The target is the DSBA-like thioredoxin domain-containing protein from Enterobacterales.

Target sequence: MITPGADTKGALPEREKNSLVTVHYVGDPMCSWCWGIANSVRSLAQLCQQRGFQFVLTNGGLRAGGGDKWNAAFRNFLRHEWQQINLVTGQPFSYSLLELEFFNYDTEPACRAVVSASLIRPESKLHFFHETQKKFYTESADPKLPGFYQSICEESGIDFADFKKVFESRAALLETYNEFRQAREYGVNAFPSILVEKSGVMQKVITGYSSEEEILRRVLESEARIK

Starting nanobody, numbered sequentially along the chain: EVQLVESGGGLVQPGGSLRLSCAASGYTFEFADMGWYRQAPGKGREFVAAIDSRGITDYADSVKGRFTISRDNSKNTVYLQMNSLRAEDTAVYYCAAWYAISGSPPYWGQGTQVTVSS

In silico complex, binder last:
């Protein structure tokens, strides 16, 4: 008599460490308060490296497709907002964009550019995001145009011809919308947002502007509280 | 100063309906996104619905098809029509306003209680 037996035994798959800490930053390169905290986000990424936390940047798609009327009232509203961010944070702004009669404030191409850089050189994602913000806000250049990214690619060690091919690809577009979906799955509907994930638990610790000191403090406190 | 005042909460039977209102003042409503969040006992505040300055809506999966957000810019008011209410919809409902295009911090109302009970 032969019984089917323990031939299904075997080592269980190796488990991921339960103590893996992931810090999520969800933002958009054309979000003004994301530019307001840009230096704090770089400090946060550095803290993550020092602590052995994973740092993950996710593009949220603030105004994918654009569609805001570019009239005088809207341009004056943006001017006031940018002046307030400059006052609060010291971040520089060029206001030349607000003198244009037409501009579609479509944030999808800038998000897709960051995704494209990440597909080519994953470690460049935050740097590319930051340089996109900097060029947009301080030079009043149009991030919907591929030529916007030529200097940023050169600084990032990315071949511009390779970047342009990926930027114009369906694969980059699909991955960009996957990031937008991920942001919504995290429960993020306002930018900037920062979340701490540990042991399958995710806590949103920052929504909107906070100082660098508060950002770092809340991340560390959240990590310490999650078992 | 920004002020958000919710109204329309109350006690309702399962399957019933309520309409929440949020009147905004001291805020440039034309360029604001508006939203509803809720907090059940012992839980964090969760997203329910949002409507941007262009009228584009977004909903949490748990309320899609049952809840409808709308806005009336002439009255600086956002509404949440809640149909087919369930016990798990019991929470304090908060109105929020923010300038999404800039990423401003959200402003919050004080909340209104919704209780769904037999």
């Amino acid at each position: 008599m032969i019984t089917p037996g323990a031939d299904t035994k075997g080592a269980l798959p190796e488990r991921e460490k339960n103590s893996l800490v992931t810090v999520h930053y969800v933002g958009d390169p054309m979000c003004s308060w994301c530019w307001g905290i840009a230096n704090s986000v770089r400090s946060l990424a550095q803290l993550c490296q020092q602590r052995g936390f994973q740092f993950v940047l996710t593009n949220g798609g603030l105004r994918a497709g654009g569609g805001d009327k570019w009239n005088a009232a809207f341009r004056n509203f943006l001017r006031h907002e940018w002046q307030q961010i400059n006052l609060v944070t010291g971040q520089p702004f060029s206001y030349s964009l607000l003198e244009l009669e037409f501009f579609n404030y479509d944030t999808e191409p800038a998000c897709r550019a960051v995704v494209s850089a990440s597909l080519i050189r994953p470690e460049s994602k935050l740097h590319f995001f930051h340089e996109t913000q900097k060029k947009f806000y301080t030079e009043s250049a149009d991030p919907k145009l591929p030529g916007f990214y030529q200097s940023i690619c050169e600084e990032s060690g990315i071949d511009f011809a390779d970047f342009k091919k990926v930027f114009e690809s369906r694969a980059a577009l699909l991955e960009t919308y996957n990031e937008f979906r991920q942001a919504r799955e995290y429960g993020v509907n306002a930018f900037p947002s920062i979340l701490v994930e540990k042991s399958g638990v995710m806590q949103k610790v920052i929504t909107g502007y906070s100082s660098e000191e508060e950002i770092l403090r809340r991340v560390l406190e959240s990590e310490a509280r999650i078992k | 100063e920004v002020q958000l005042v919710e109204s329309g909460g109350g006690l309702v039977q399962p399957g019933g309906s309520l309409r929440l209102s949020c009147a905004a003042s001291g805020y440039t409503f034309e360029f604001a996104d508006m939203g509803w969040y809720r907090q059940a006992p012992g839980k964090g505040r969760e997203f329910v619905a949002a409507i941007d300055s262009r009228g584009i809506t977004d909903y949490a999966d748990s309320v899609k098809g049952r809840f409808t957000i709308s806005r009336d810019n002439s009255k600086n008011t956002v509404y949440l029509q809640m149909n087919s209410l369930r016990a798990e919809d019991t929470a304090v409902y908060y109105c929020a306003a923010w300038y999404a295009i800039s990423g401003s911090p959200p402003y919050w109302g004080q909340g209104t209680q919704v209780t769904v009970s037999s």

All structures and outcomes here are computed predictions, not laboratory measurements.

## Mutant 1

What does R54W/S102F/G103L/P106T do to the starting nanobody, the first parent?

Result: Predicted binding is much weaker, and the parent stays. In the parent, CDR2 residue R54 hydrogen-bonds to the backbone of target G66. In CDR3, S102 hydrogen-bonds to target S32, W33 and E81, G103 grazes target W33 and F191, and P106 rests on target T207. Bulky residues at 102 and 103 may crowd this loop, but the mutant cannot be placed reliably, and no single mutation can be blamed.

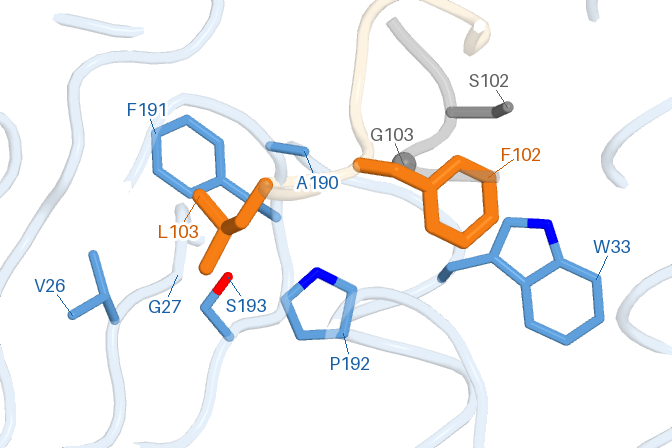
S102F/G103L overlaid on the parent's pose near target W33, F191 and P192, with old side chains gray, new ones orange and target residues blue. These views use one predicted model apiece and draw its polar contacts as dashes; some don't hold up in repeat predictions, and the text doesn't count them.

## Mutant 2

How does S53M/S102G, spanning CDR2 and CDR3, fare?

Result: The modelled interface deteriorates, so the pair is dropped. The parent's S53 hydrogen-bonds to target R63, and its S102 to target E81. Losing both hydroxyls may cost these bonds, though the mutant has no dependable pose to inspect.

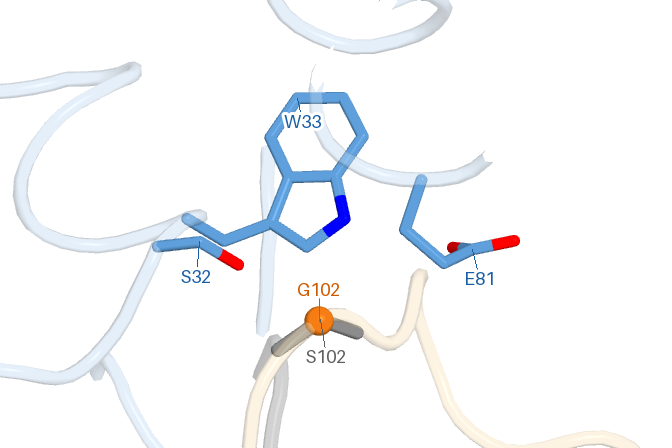
S102G beside target S32, W33 and E81.

## Mutant 3

What happens when CDR3 takes Y99K/G103N/P105V/P106I?

Result: This mutant is predicted to bind far worse and is discarded. In the parent, Y99 lies against target F77 and E81, P105 against target Y209, and P106 against target T207. Replacing a glycine and two prolines could reshape the loop, but the new contacts are uncertain.

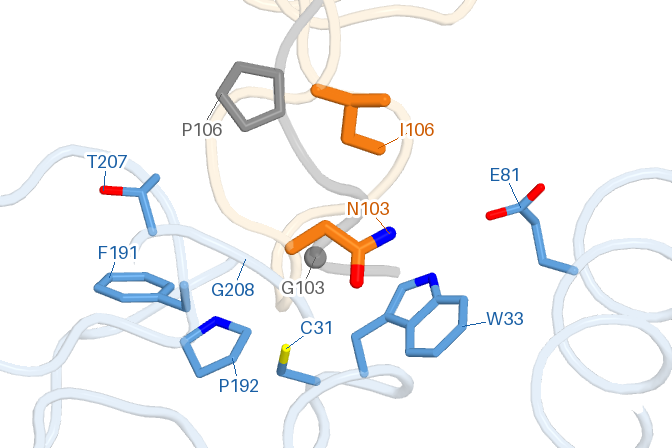
G103N/P106I overlaid on the parent's pose near target W33, F191 and T207.

## Mutant 4

What is the effect of E30S/D58E/Y99M/S104R, spread across all three CDRs?

Result: The modelled interaction gets stronger, and this becomes the parent. Binder S104 only brushes target W33 and E81, whereas the longer, positive R104 forms a salt bridge with E81. Binder M99 keeps the packing against target F77 but not E81, E58 trades a salt bridge with target R184 for contact with target M1, and position 30 has no stable contact either way.

The nanobody also shifts, bringing framework Y37 and F47 against the target's N-terminal segment and easing the proximity of binder R54 to the similarly charged target R63. The new salt bridge plausibly contributes, but it is not tested alone.

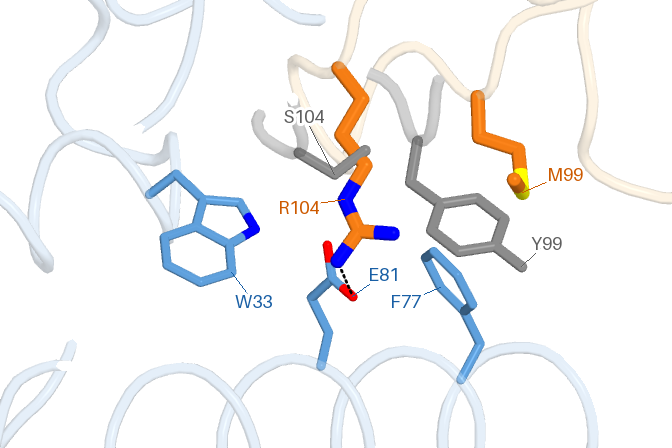
S104R/Y99M with target W33, F77 and E81.

## Mutant 5

How does the new parent respond to I51V/A100N?

Result: The pair is computed to be unfavorable and is not kept. In CDR2, V51 gives up a faint contact with target M1. In CDR3, A100 contacts target R63, while N100 meets target L62 and F191. Binder Y37 also loses target A6. A polar amide may suit those hydrophobic neighbors poorly, although the two mutations cannot be separated.

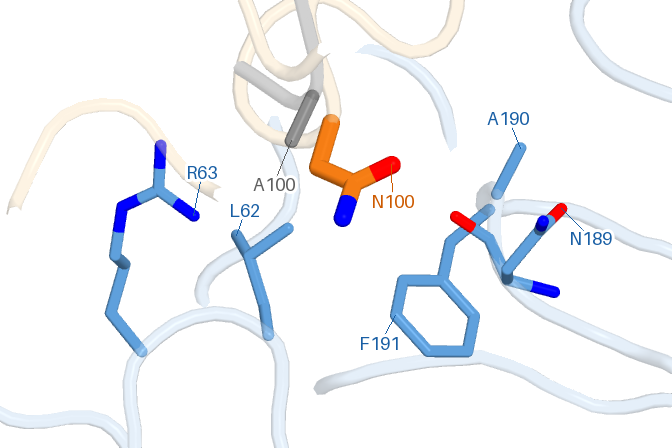
A100N near target L62, R63 and F191, with the parent overlaid on the mutant's pose.

## Mutant 6

What follows from D52S/S102N?

Result: Predicted binding weakens sharply, leaving the parent in place. The parent's D52, in CDR2, sits against target M1, and its S102, in CDR3, against target F77. The mutations remove a charge and enlarge a small side chain, but without a credible pose the cause remains open.

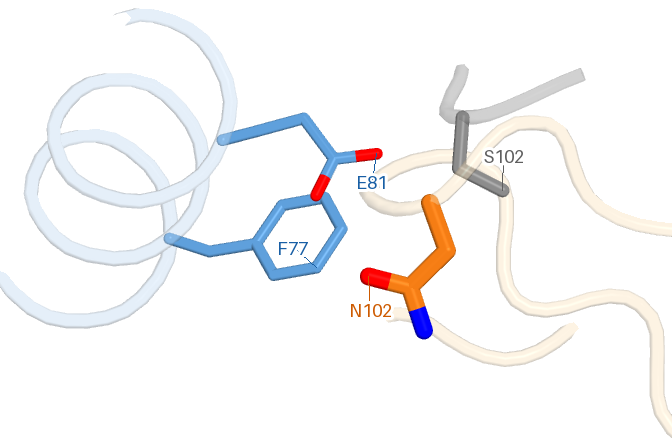
S102N overlaid on the parent's pose beside target F77 and E81.

## Mutant 7

What does the single CDR3 mutation P105G do?

Result: The modelled interface improves greatly, making this the parent. Binder P105 packs against target A190, while G105 only skims target T207, G208 and Y209. The pose moves: the framework's contacts with target T3, P4 and A6 disappear, binder F31 regains target A73, and binder F47 meets target N189. Binder R54 is again close to target R63. Since glycine contributes little contact itself, its backbone freedom may let the rest of the nanobody settle better.

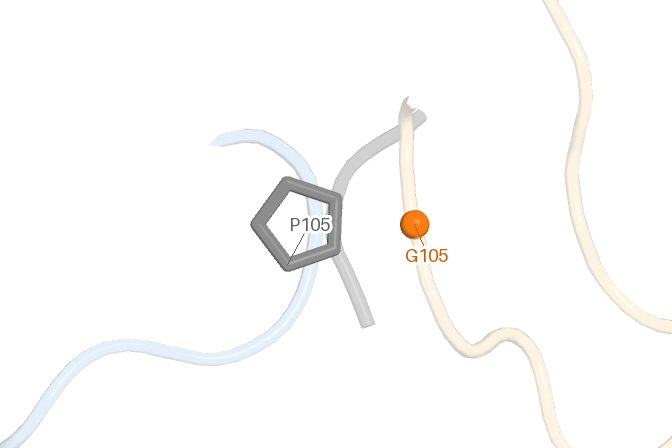
P105G, with the parent overlaid on the mutant's pose and no target residue close enough to draw.

## Mutant 8

How do the two amides of S53Q/G105N compare with the parent's residues?

Result: The mutant is predicted to bind much worse and is set aside. The parent's S53 hydrogen-bonds to target R63 and D68, and glutamine may be too long for that arrangement. Asparagine may also restrict CDR3 at 105. No trustworthy pose emerges to distinguish these explanations.

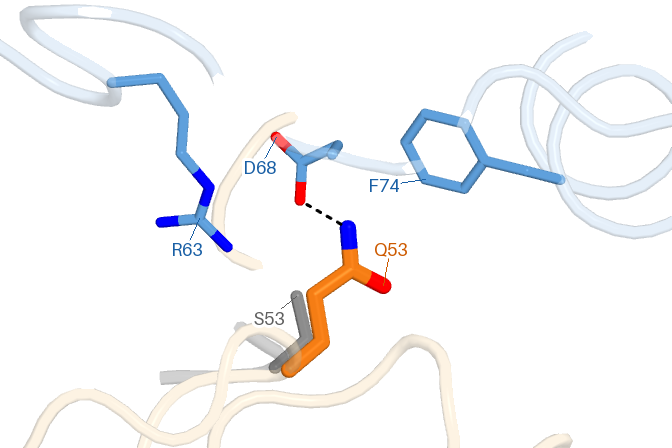
S53Q with target R63, D68 and F74.

## Mutant 9

What comes of exchanging aromatic rings in CDR3 with W98Y?

Result: Predicted binding is essentially unchanged, and the parent keeps W98. Either ring lies against target A190, suggesting that this contact does not need the larger indole.

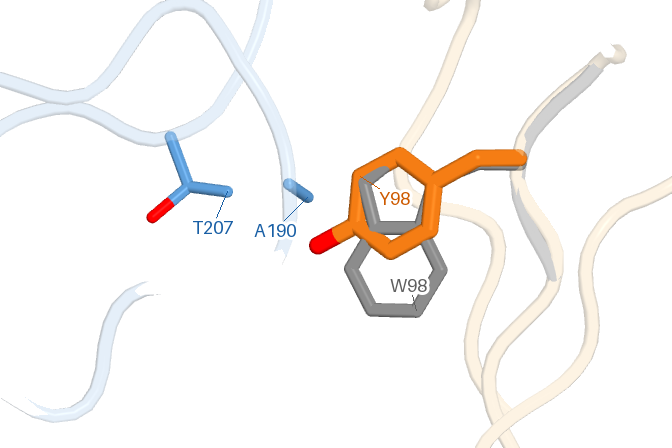
W98Y beside target A190 and T207.

## Mutant 10

How does A50N in CDR2 affect the design?

Result: The mutation is computed to be about neutral, so the parent stays. Neither alanine nor asparagine makes a lasting contact with the target here.

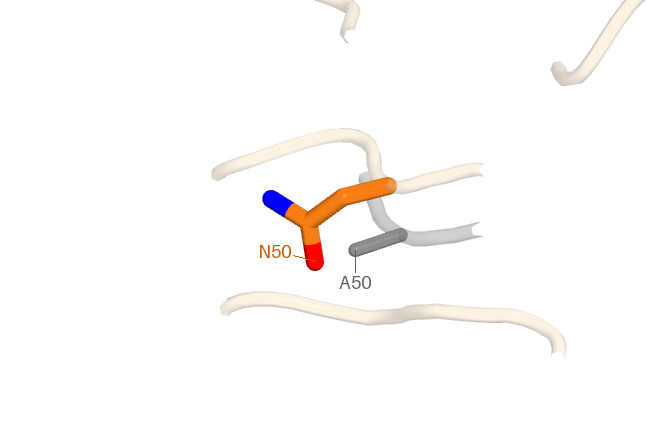
A50N, with no target residue close enough to draw.

## Mutant 11

What about A32S/A50N, which adds a CDR1 mutation?

Result: Predicted binding is stronger, and both mutations pass into the parent. Because A50N alone is neutral, the gain appears to depend on A32S, by itself or together with N50. Neither position steadily touches the target before or after, so the contacts do not explain it.

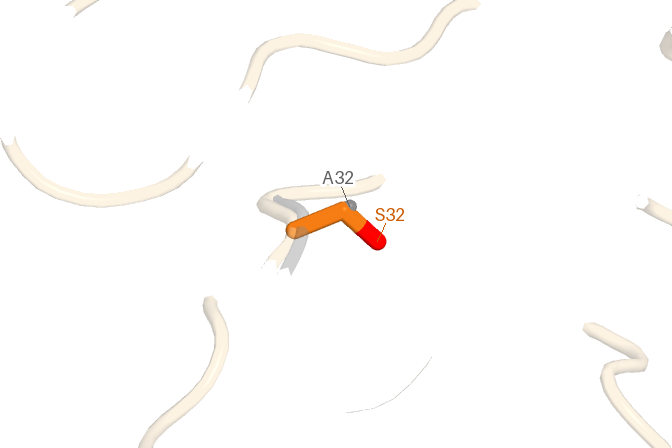
A32S, with no target residue close enough to draw.

## Mutant 12

What happens when M99Y/R104S restores two starting CDR3 residues?

Result: The modelled interaction gets weaker, and the parent is retained. Binder R104 packs against target W33 and forms a salt bridge with target E81, whereas S104 hydrogen-bonds to both. Binder M99 contacts target F77 and E81, but Y99 only F77. Elsewhere, binder I101 gains contacts, and binder Y37 replaces E58 in bonding to target N189. These bonds apparently do not make up for the lost charge pairing and packing, though positions 99 and 104 again change together.

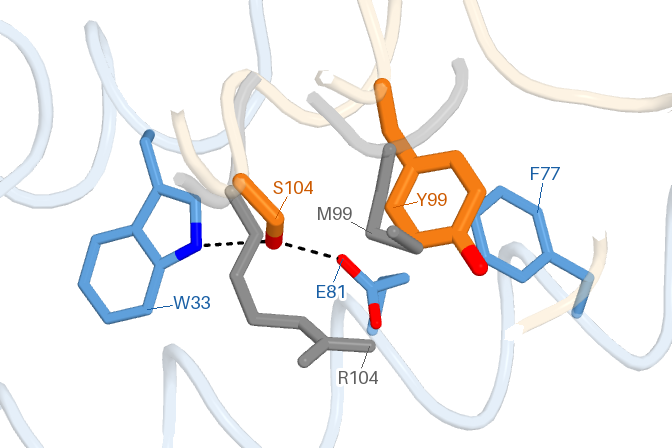
R104S/M99Y with target W33, F77 and E81.

## Mutant 13

Where does F31L/D52E/E58Y/P106E lead?

Result: The combination is computed to be highly unfavorable and is dropped. In the parent, F31 in CDR1 rests on target A73, F74 and F77, D52 grazes target R63, E58 bonds to target R184 and N189, and P106 contacts target T207. Losing aromatic packing and a salt bridge could both matter, but the mutant's placement is too uncertain to tell.

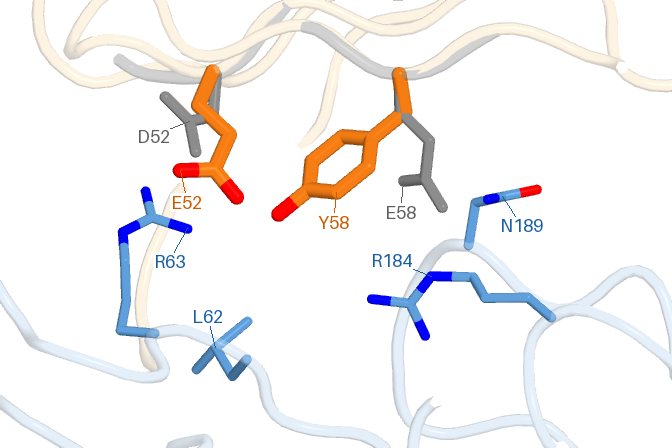
E58Y/D52E overlaid on the parent's pose near target L62, R63, R184 and N189.

## Mutant 14

What does a large ring in CDR2, D52W, do?

Result: The mutant is predicted to bind worse, so D52 remains. Binder W52 packs against target R63, which aspartate hardly reaches. However, binder R54 loses its packing with target R63 and D68 while gaining target G66. That rearrangement, or the removal of a negative charge near two arginines, may outweigh the new contacts.

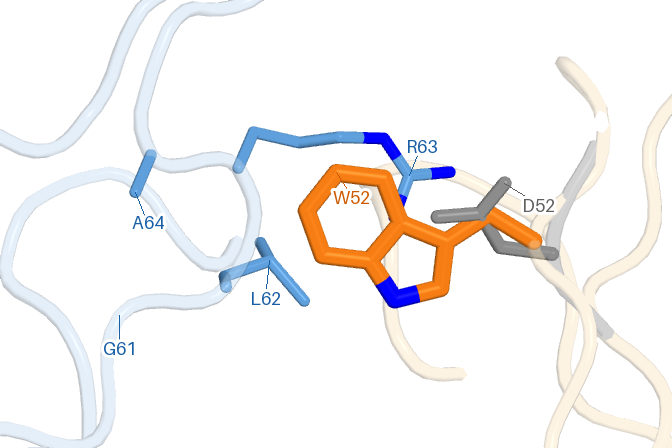
D52W with target G61, L62, R63 and A64.

## What the predictions favor

The best design is mutant 11, which carries E30S/A32S/A50N/D58E/Y99M/S104R/P105G and is predicted to bind far better than the start.

Final sequence: EVQLVESGGGLVQPGGSLRLSCAASGYTFSFSDMGWYRQAPGKGREFVANIDSRGITEYADSVKGRFTISRDNSKNTVYLQMNSLRAEDTAVYYCAAWMAISGRGPYWGQGTQVTVSS

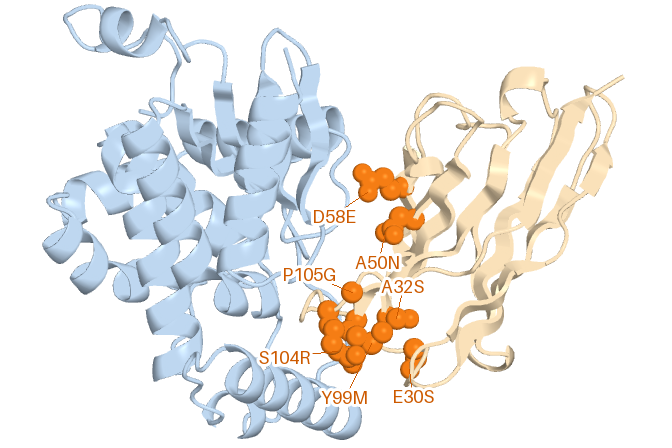
The final complex, with the target pale blue, the binder pale orange and side chains that differ from the start as orange spheres.

The predictions favor hydrophobic side chains against the target's helical patch of A73, F74, F77 and L78, supplied by binder F31, M99, A100 and I101. Around it they favor complementary charges: binder D33 with target R63, binder E58 with target R184, and binder R104 with target E81.

Small residues appear to matter too. Binder S53 hydrogen-bonds to target R63 and D68, and binder S102 to target E81, while the backbone at 101 and 102 pairs with target S32 and W33. Glycine at binder 105 gives the clearest single gain, serine at 32 helps alongside N50, and 98 accepts either tryptophan or tyrosine.

The predictions disfavor tryptophan at binder 52. They also argue against replacing binder S53, S102, G103 or P106, although that evidence comes only from combined mutations.